Scientist: The surface this binder covers on its target, a Bacillus peptidase, is mostly loops with a few strand residues, mixing hydrophobic and charged side chains. The binder is a helical miniprotein of 88 residues.

Target sequence: MNEKERMQKNIVDGIITAFNKLRVSIGDKCAYTSYLTKELLQKKYGINAELKAGELIFNPMILPLVYRWDPPYEFHMWVKLDDEIIDIAPVGLTQRQEFEDGGVYFKYRDVCIPVVWEKNPYDGRRYSEVENGVKQIEPPVDEDIYQKLYQCASDFIDECNNRLK

Starting binder: MTEDEQLIEITELLFEIAERFMDEDQLEFLGEQVEKQPDNAEGAANTASFYLGGASEDDEEIQQILEAWAQGAELEDMIESLRRFLAQ

Backbone model:
């Protein structure tokens, strides 16, 4: 019953639950999950984290086209808190069209990709940050769907925190 | 061997190879990911090959084997290649 572990679970579960309830595909929404993570950390726990943007590489044979730096068409965004990486959206990567029948990544459609909230991910993925990359990405916070996702995740976290009291 | 039996063999061989490249925590992670594929022998083999590829980037021989797998190698050829690698 670690306070940090409880916070991590509440935020991750809150965000994933919000995407599921609102039927929004999470796999191509890395900017949304990153901004949500940063805002929820600040609003619910008083913790300030940094947004990062760049490339994510799992395996050179698999993903050279999915997370390369080519905004606005392709990019990755994640959160950094101290020395830890926080990255939720890739859990839905295989929901992308490239993993459907006839897509270039169809063979790997069943791979389960974990949430990362650690310094050194066990799955060997590699992050390559682009300097000032966040400023090159249009923020999602101006859209109605962001606010609905935020409210849903926020309510989930409040509910979890109230049950502990 | 049926195709499912060949896929299970491939997965088992991939786990044996993974012991050369992964530490205890990474092997536990791999086991957890493969366990998410009950009754999906193809998914298990693809999951094991995906993560082994990331852990073995510095080994040219295993990378060539995994690249052939990604490009649709026949199951019998894959089994032979993995067994040959392990025999070294």
């Amino acid at each position: 019953m670690n306070e940090k572990e409880r916070m991590q679970k509440n935020i991750v579960d809150g965000i994933i639950t919000a995407f599921n309830k609102l039927r929004v595909s999470i796999g191509d929404k890395c900017a949304y999950t990153s901004y949500l993570t940063k805002e929820l950390l600040q609003k619910k726990y008083g913790i300030n984290a940094e947004l990062k943007a760049g490339e994510l590489i799992f395996n050179p044979m698999i993903l050279p086209l999915v997370y390369r730096w080519d905004p606005p068409y392709e990019f990755h965004m994640w959160v950094k808190l101290d020395d830890e990486i926080i990255d939720i959206a890739p859990v839905g990567l295989t929901q992308r069209q490239e993993f459907e029948d006839g897509g270039v990544y169809f063979k790997y459609r069943d791979v389960c990709i974990p949430v990362v909230w650690e310094k050194n991910p066990y799955d060997g993925r590699r992050y390559s940050e682009v300097e000032n990359g966040v400023k090159q990405i249009e923020p999602p916070v101006d859209e109605d769907i962001y606010q609905k996702l935020y409210q849903c995740a926020s309510d989930f976290i409040d509910e979890c925190n109230n049950r502990l009291k | 061997m049926t195709e499912d039996e060949q896929l299970i063999e491939i997965t088992e061989l991939l786990f044996e190879i993974a012991e050369r490249f992964m530490d205890e925590d990474q092997l536990e992670f791999l086991g957890e990911q493969v366990e998410k594929q009950p009754d999906n022998a193809e998914g298990a083999a693809n999951t094991a090959s995906f993560y082994l590829g990331g852990a073995s980037e510095d080994d040219e021989e295993i990378q060539q084997i995994l690249e052939a797998w990604a490009q649709g190698a026949e199951l019998e050829d894959m089994i032979e290649s993995l067994r040959r690698f392990l025999a070294q």

What holds them together?

Colleague: All structures and mutation effects here are computed predictions, not measurements. On helix 3, binder F50 sits against target F58, Y108 and V111, while binder Y51 hydrogen-bonds to the backbone of target C112. Helices 2 and 4 and the connecting loops add further contacts. Each round mutates the best design so far, the template.

Scientist: If we make Q37M+T47I, do we lose affinity?

Colleague: Yes, predicted affinity falls sharply. Binder loop residue Q37 hydrogen-bonds to the backbone of target D110, which binder T47 grazes. The variant has no reliable placement. Methionine cannot replace that bond, though either mutation could be responsible.

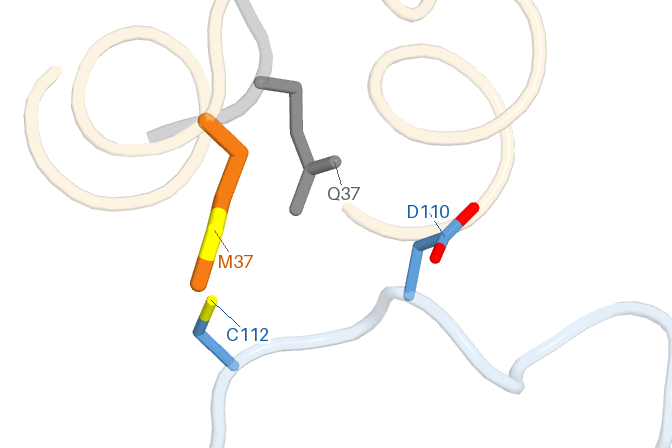
Q37M overlaid on the template's pose, with the old side chain gray, the new one orange, and target D110 and C112 blue. Dashes in these pictures mark polar contacts in a single prediction; some don't hold up in repeat predictions, and the text doesn't count them.

Scientist: How does D25N+N40S+F50Y+G54S compare with the template?

Colleague: It probably underperforms badly, and its binding position is uncertain. Serine may fall short of binder N40's hydrogen bond to target D110, while F50Y and G54S add hydroxyls near target F58. The effects cannot be separated.

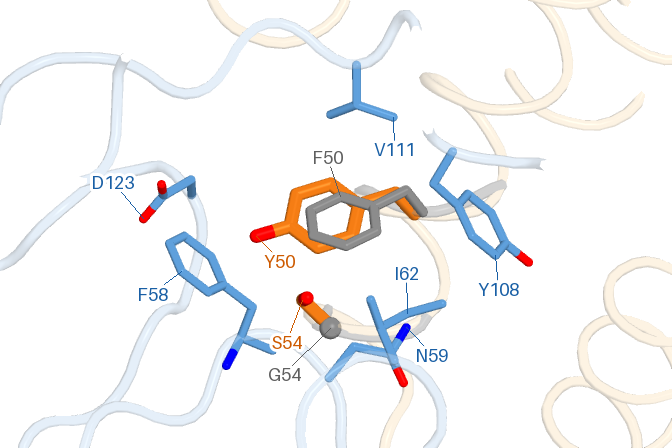
F50Y+G54S overlaid on the template's pose, near target F58, N59 and Y108.

Scientist: What is the expected outcome of Q33M+A70L?

Colleague: Probably improved binding, making this the template. On helix 2, methionine rests against target C112, which glutamine only brushes. On helix 4, leucine turns alanine's marginal contact into packing with target L63, K107 and Y108. Both plausibly bury more hydrophobic surface.

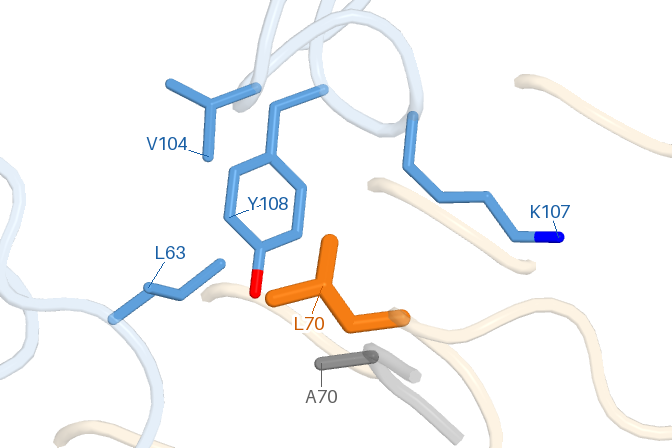
A70L with target L63, K107 and Y108.

Scientist: Is N46Q+E57T likely to make the binder stickier?

Colleague: No, likely far less sticky, with no dependable bound structure. In the template, N46 hydrogen-bonds to the backbone of target K107, and E57 forms a salt bridge with target R126. Glutamine may overreach the first, and threonine lacks the charge for the second.

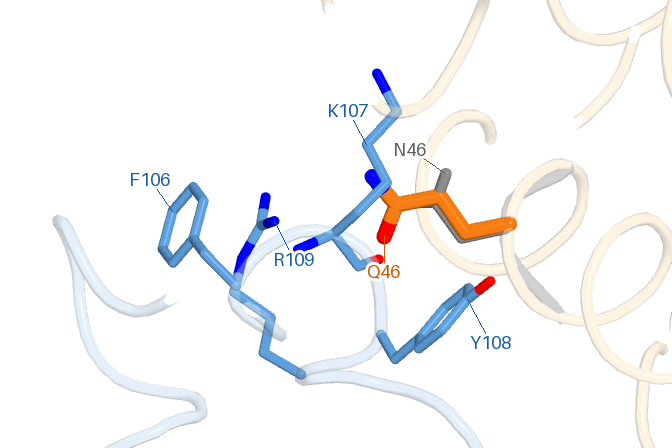
N46Q overlaid on the template's pose, near target K107 and Y108.

Scientist: Does D25M+F29R cost us affinity?

Colleague: Yes, a great deal in the prediction. On helix 2, F29 lies against target P114, Y122 and D123. Arginine keeps only Y122 of these and pairs with target E118, while binder position 25 loses its contact. The binder shifts, suggesting that these residues help position it.

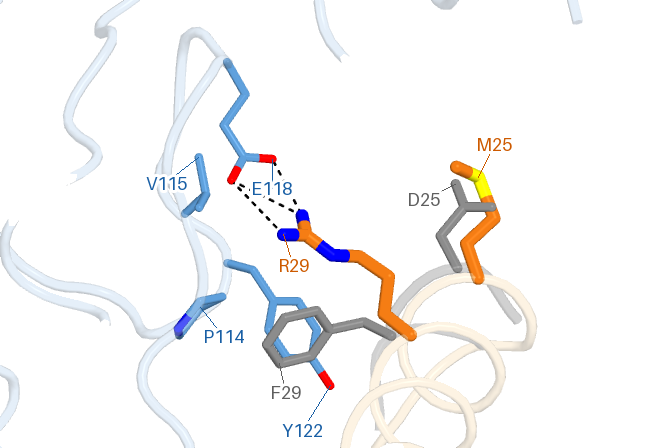
D25M+F29R near target P114, E118 and Y122, with the template overlaid on the new pose.

Scientist: Evaluate F50Y+L70I against the template.

Colleague: It probably does much worse. Tyrosine gains a hydrogen bond to target D123 but leaves target F58, and isoleucine trades target L63 for I62. The new bond may not repay the burial of a hydroxyl and the altered packing.

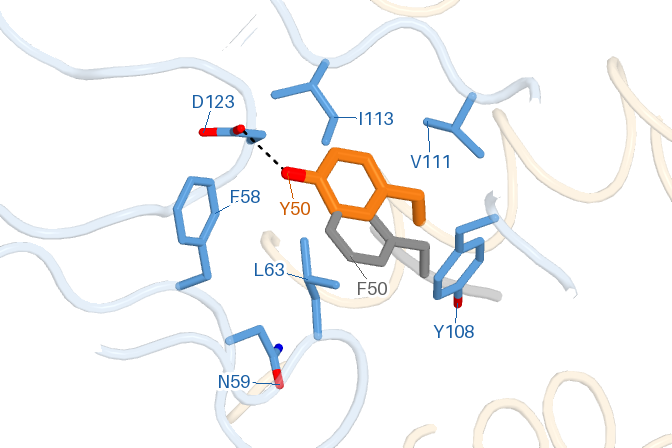
F50Y with target F58, Y108 and D123.

Scientist: What should we expect from L66E+L70D?

Colleague: Probably greatly diminished binding. On helix 4, position 66 loses its faint contact with target I62, and position 70 swaps its packing for a hydrogen bond to target Y108. Carboxylates are costly to strip of water and seem unsuited to this hydrophobic patch.

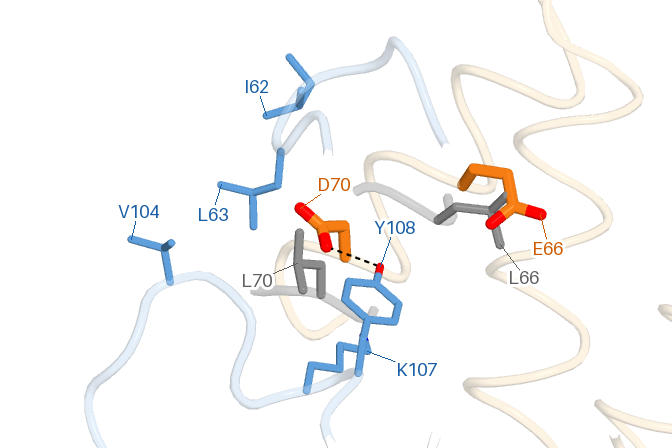
L66E+L70D with target I62, L63 and Y108.

Scientist: Would Q37N+D58E+E67L+S81A make it stickier?

Colleague: Yes, likely stickier, and all four carry forward. Binder N37 keeps the bond to target D110's backbone with a shorter amide. E67L removes a charge beside target I62, which may help, although that contact gets lighter. Binder positions 58 and 81 make no lasting contact. The contacts leave the gain largely unexplained.

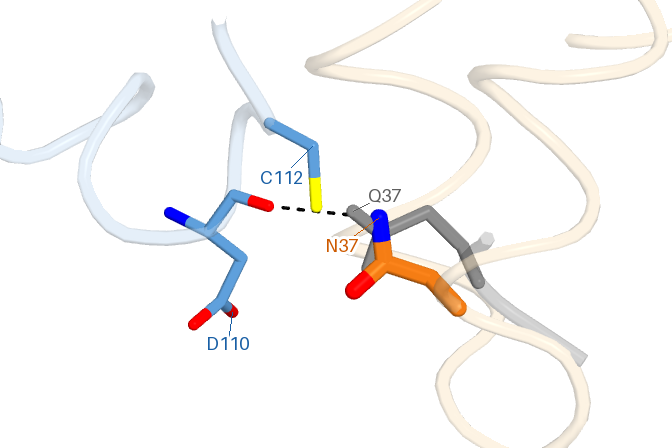
Q37N with target D110 and C112.

Scientist: If we make N40F+F50Q, does affinity drop?

Colleague: Yes, it is predicted to drop steeply, and no clear complex emerges. N40F removes the amide that bonds to target D110, while F50Q puts a polar group where a ring meets target F58, Y108 and V111. Both look like chemical mismatches.

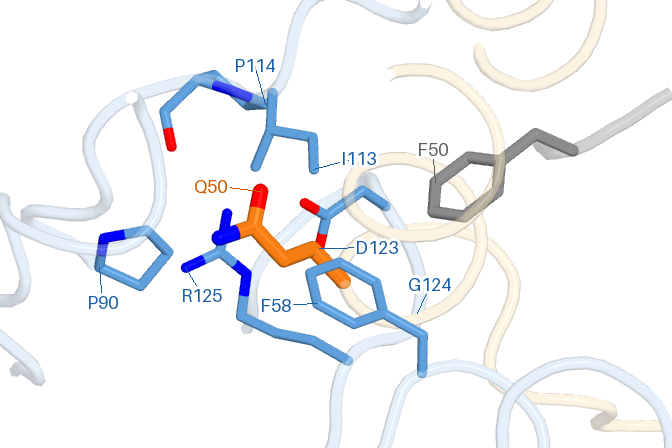
F50Q overlaid on the template's pose, near target F58 and D123.

Scientist: How does E42M+G54A+Q63M+L67A measure up to the template?

Colleague: It probably underperforms. E42M, on helix 3, removes a salt bridge to target R109, a plausible cost. Binder M63 still meets target M61, binder A67 rests on target I62, and binder A54 only skims the surface.

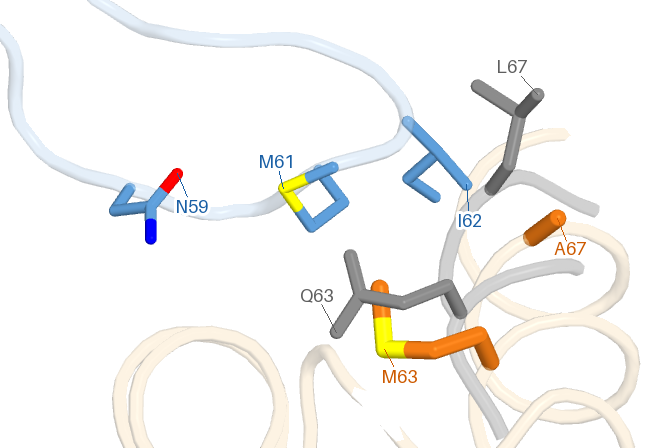
Q63M+L67A with target N59, M61 and I62.

Scientist: What binding outcome is expected for K36P+G54A?

Colleague: Probably much weaker binding, without a trustworthy placement. Binder K36 leans on target C112, and proline may distort helix 2 there. Alanine adds bulk where glycine approaches target F58 and N59, so it could contribute too.

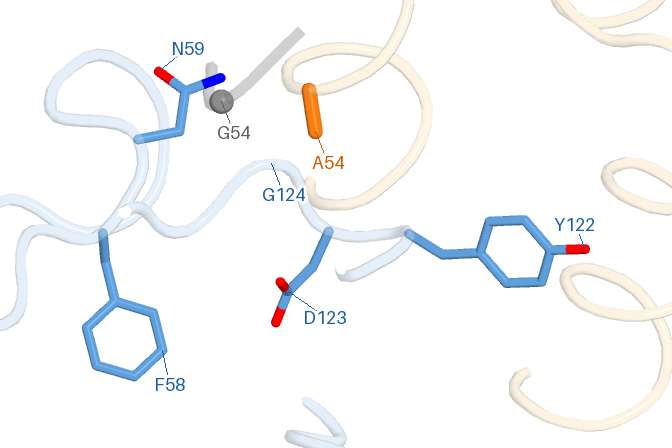
G54A with target F58, N59 and D123.

Scientist: Is the binder likely stickier with N37D+N46Q+Y51R+Q64E?

Colleague: No, likely much less sticky, and its position is unresolved. Binder N37, N46 and Y51 bond to the target backbone at D110, K107 and C112, respectively. Such bonds need precise geometry, which changes in length or charge could upset.

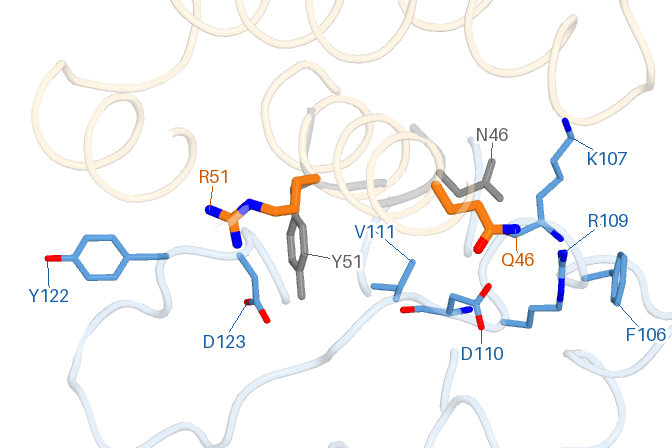
N46Q+Y51R overlaid on the template's pose, near target K107, V111 and D123.

Scientist: Do we lose affinity with M33Q+N37A+W69F+L70V?

Colleague: Yes, modelled affinity falls heavily. Glutamine loosens the contact with target C112, binder positions 37 and 40 lose their bonds to target D110, and valine no longer reaches target Y105. Phenylalanine still meets target K107. The losses may add up.

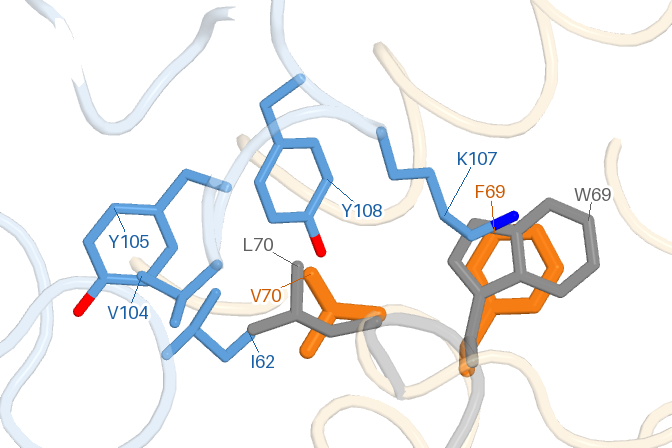
W69F+L70V with target Y105, K107 and Y108.

Scientist: Weigh F50H+E57Q against the template.

Colleague: It probably falls far short, with no convincing bound arrangement. Histidine offers a smaller, more polar ring to the hydrophobic patch around target F58, and glutamine gives up the salt bridge to target R126.

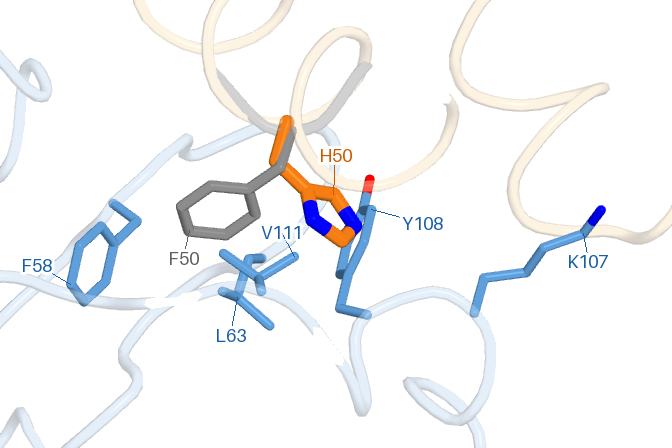
F50H overlaid on the template's pose, near target F58, Y108 and V111.

Scientist: What is the outlook for F29M+Y51Q?

Colleague: Probably severely diminished binding. The binder loses the rings that meet target P114, Y122 and V111, and flexible chains may cover that surface poorly. The new contacts cannot be predicted reliably.

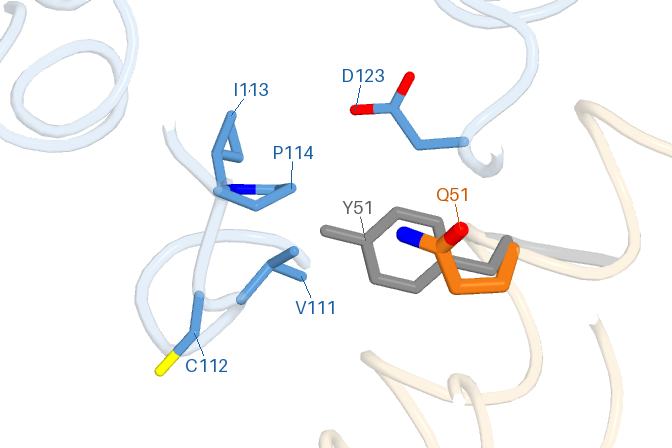
Y51Q overlaid on the template's pose, near target V111, C112 and D123.

Scientist: Should E57P+L75D make it stickier?

Colleague: Yes, likely stickier, so it becomes the template. Proline stays against target P60 without the salt bridge to target R126, and binder W69 regains a backbone hydrogen bond to target K107. Proline may stiffen its loop, though L75D, on helix 5 with no stable target contact, could contribute. The bridge thus looks dispensable, casting suspicion on N46Q and F50H in earlier rounds.

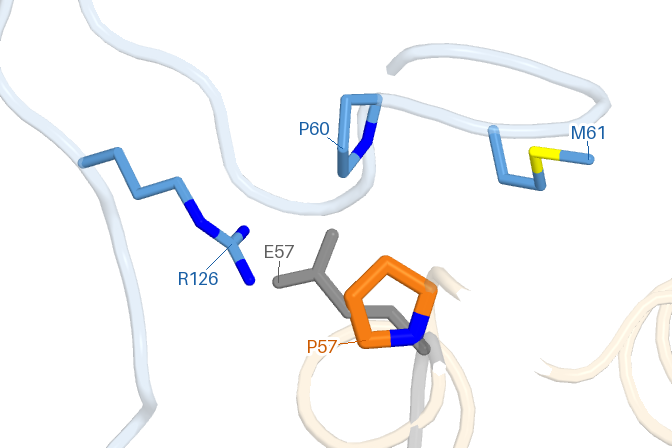
E57P with target P60, M61 and R126.

Scientist: If we make E60P+W69F, do we lose affinity?

Colleague: No, predicted affinity is about the same, and the template stays. On helix 4, proline drops the contact with target M61, while phenylalanine only grazes target K107 and lacks the backbone bond. Binder N37's hydrogen bond goes too. The contacts don't explain this tolerance.

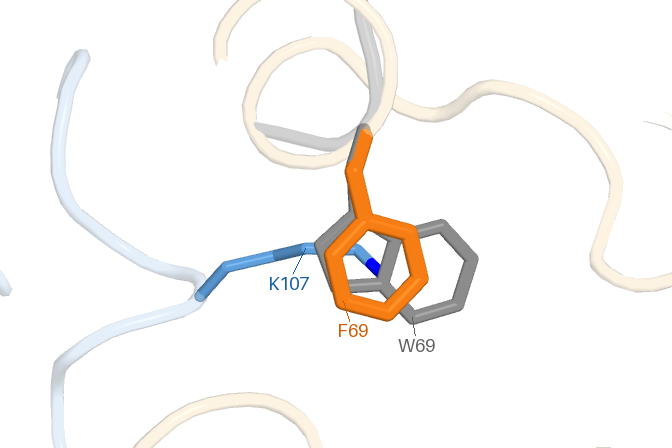
W69F with target K107.

Scientist: Which design is best overall?

Colleague: The one carrying Q33M+Q37N+E57P+D58E+E67L+A70L+L75D+S81A. It is predicted to bind far better than the start, with a confidently modelled interface.

Final binder: MTEDEQLIEITELLFEIAERFMDEDQLEFLGEMVEKNPDNAEGAANTASFYLGGASPEDEEIQQILLAWLQGAEDEDMIEALRRFLAQ

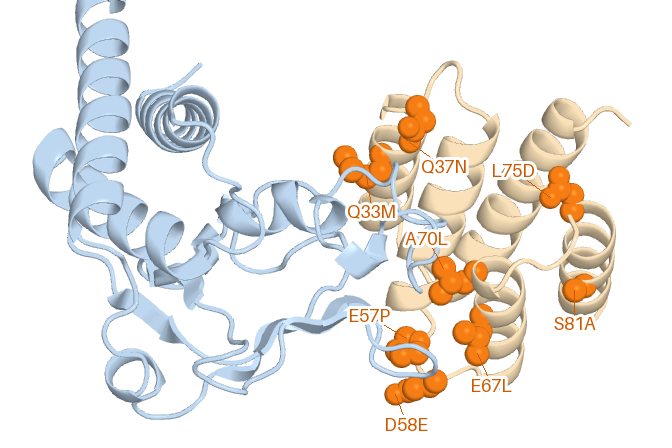
The final complex, with the target pale blue, the binder pale orange, and side chains that differ from the start as orange spheres.

Scientist: So what does this target want from a binder?

Colleague: The predictions favor an aromatic center: binder F50 against target F58, Y108 and V111, binder Y51 against target V111 and D123, and binder F29 against target P114 and Y122. Around it, they favor hydrophobic side chains with enough reach, namely binder M33 at target C112, and binder L67 and L70 across target I62, L63, Y105 and Y108.

For polar contacts, they favor short amides, with binder N37 and N40 at target D110 and binder N46 at target K107's backbone, plus binder E42 opposite target R109. Proline suits binder position 57, while positions 60 and 69 allow some change.

Since the mutations come in groups, each preference is an inference. With that caution, the predictions argue against polar replacements for binder F50, even tyrosine, against removing the rings at 29 and 51, and against acids at 66 and 70, a longer amide at 46, proline at 36 or added bulk at 54.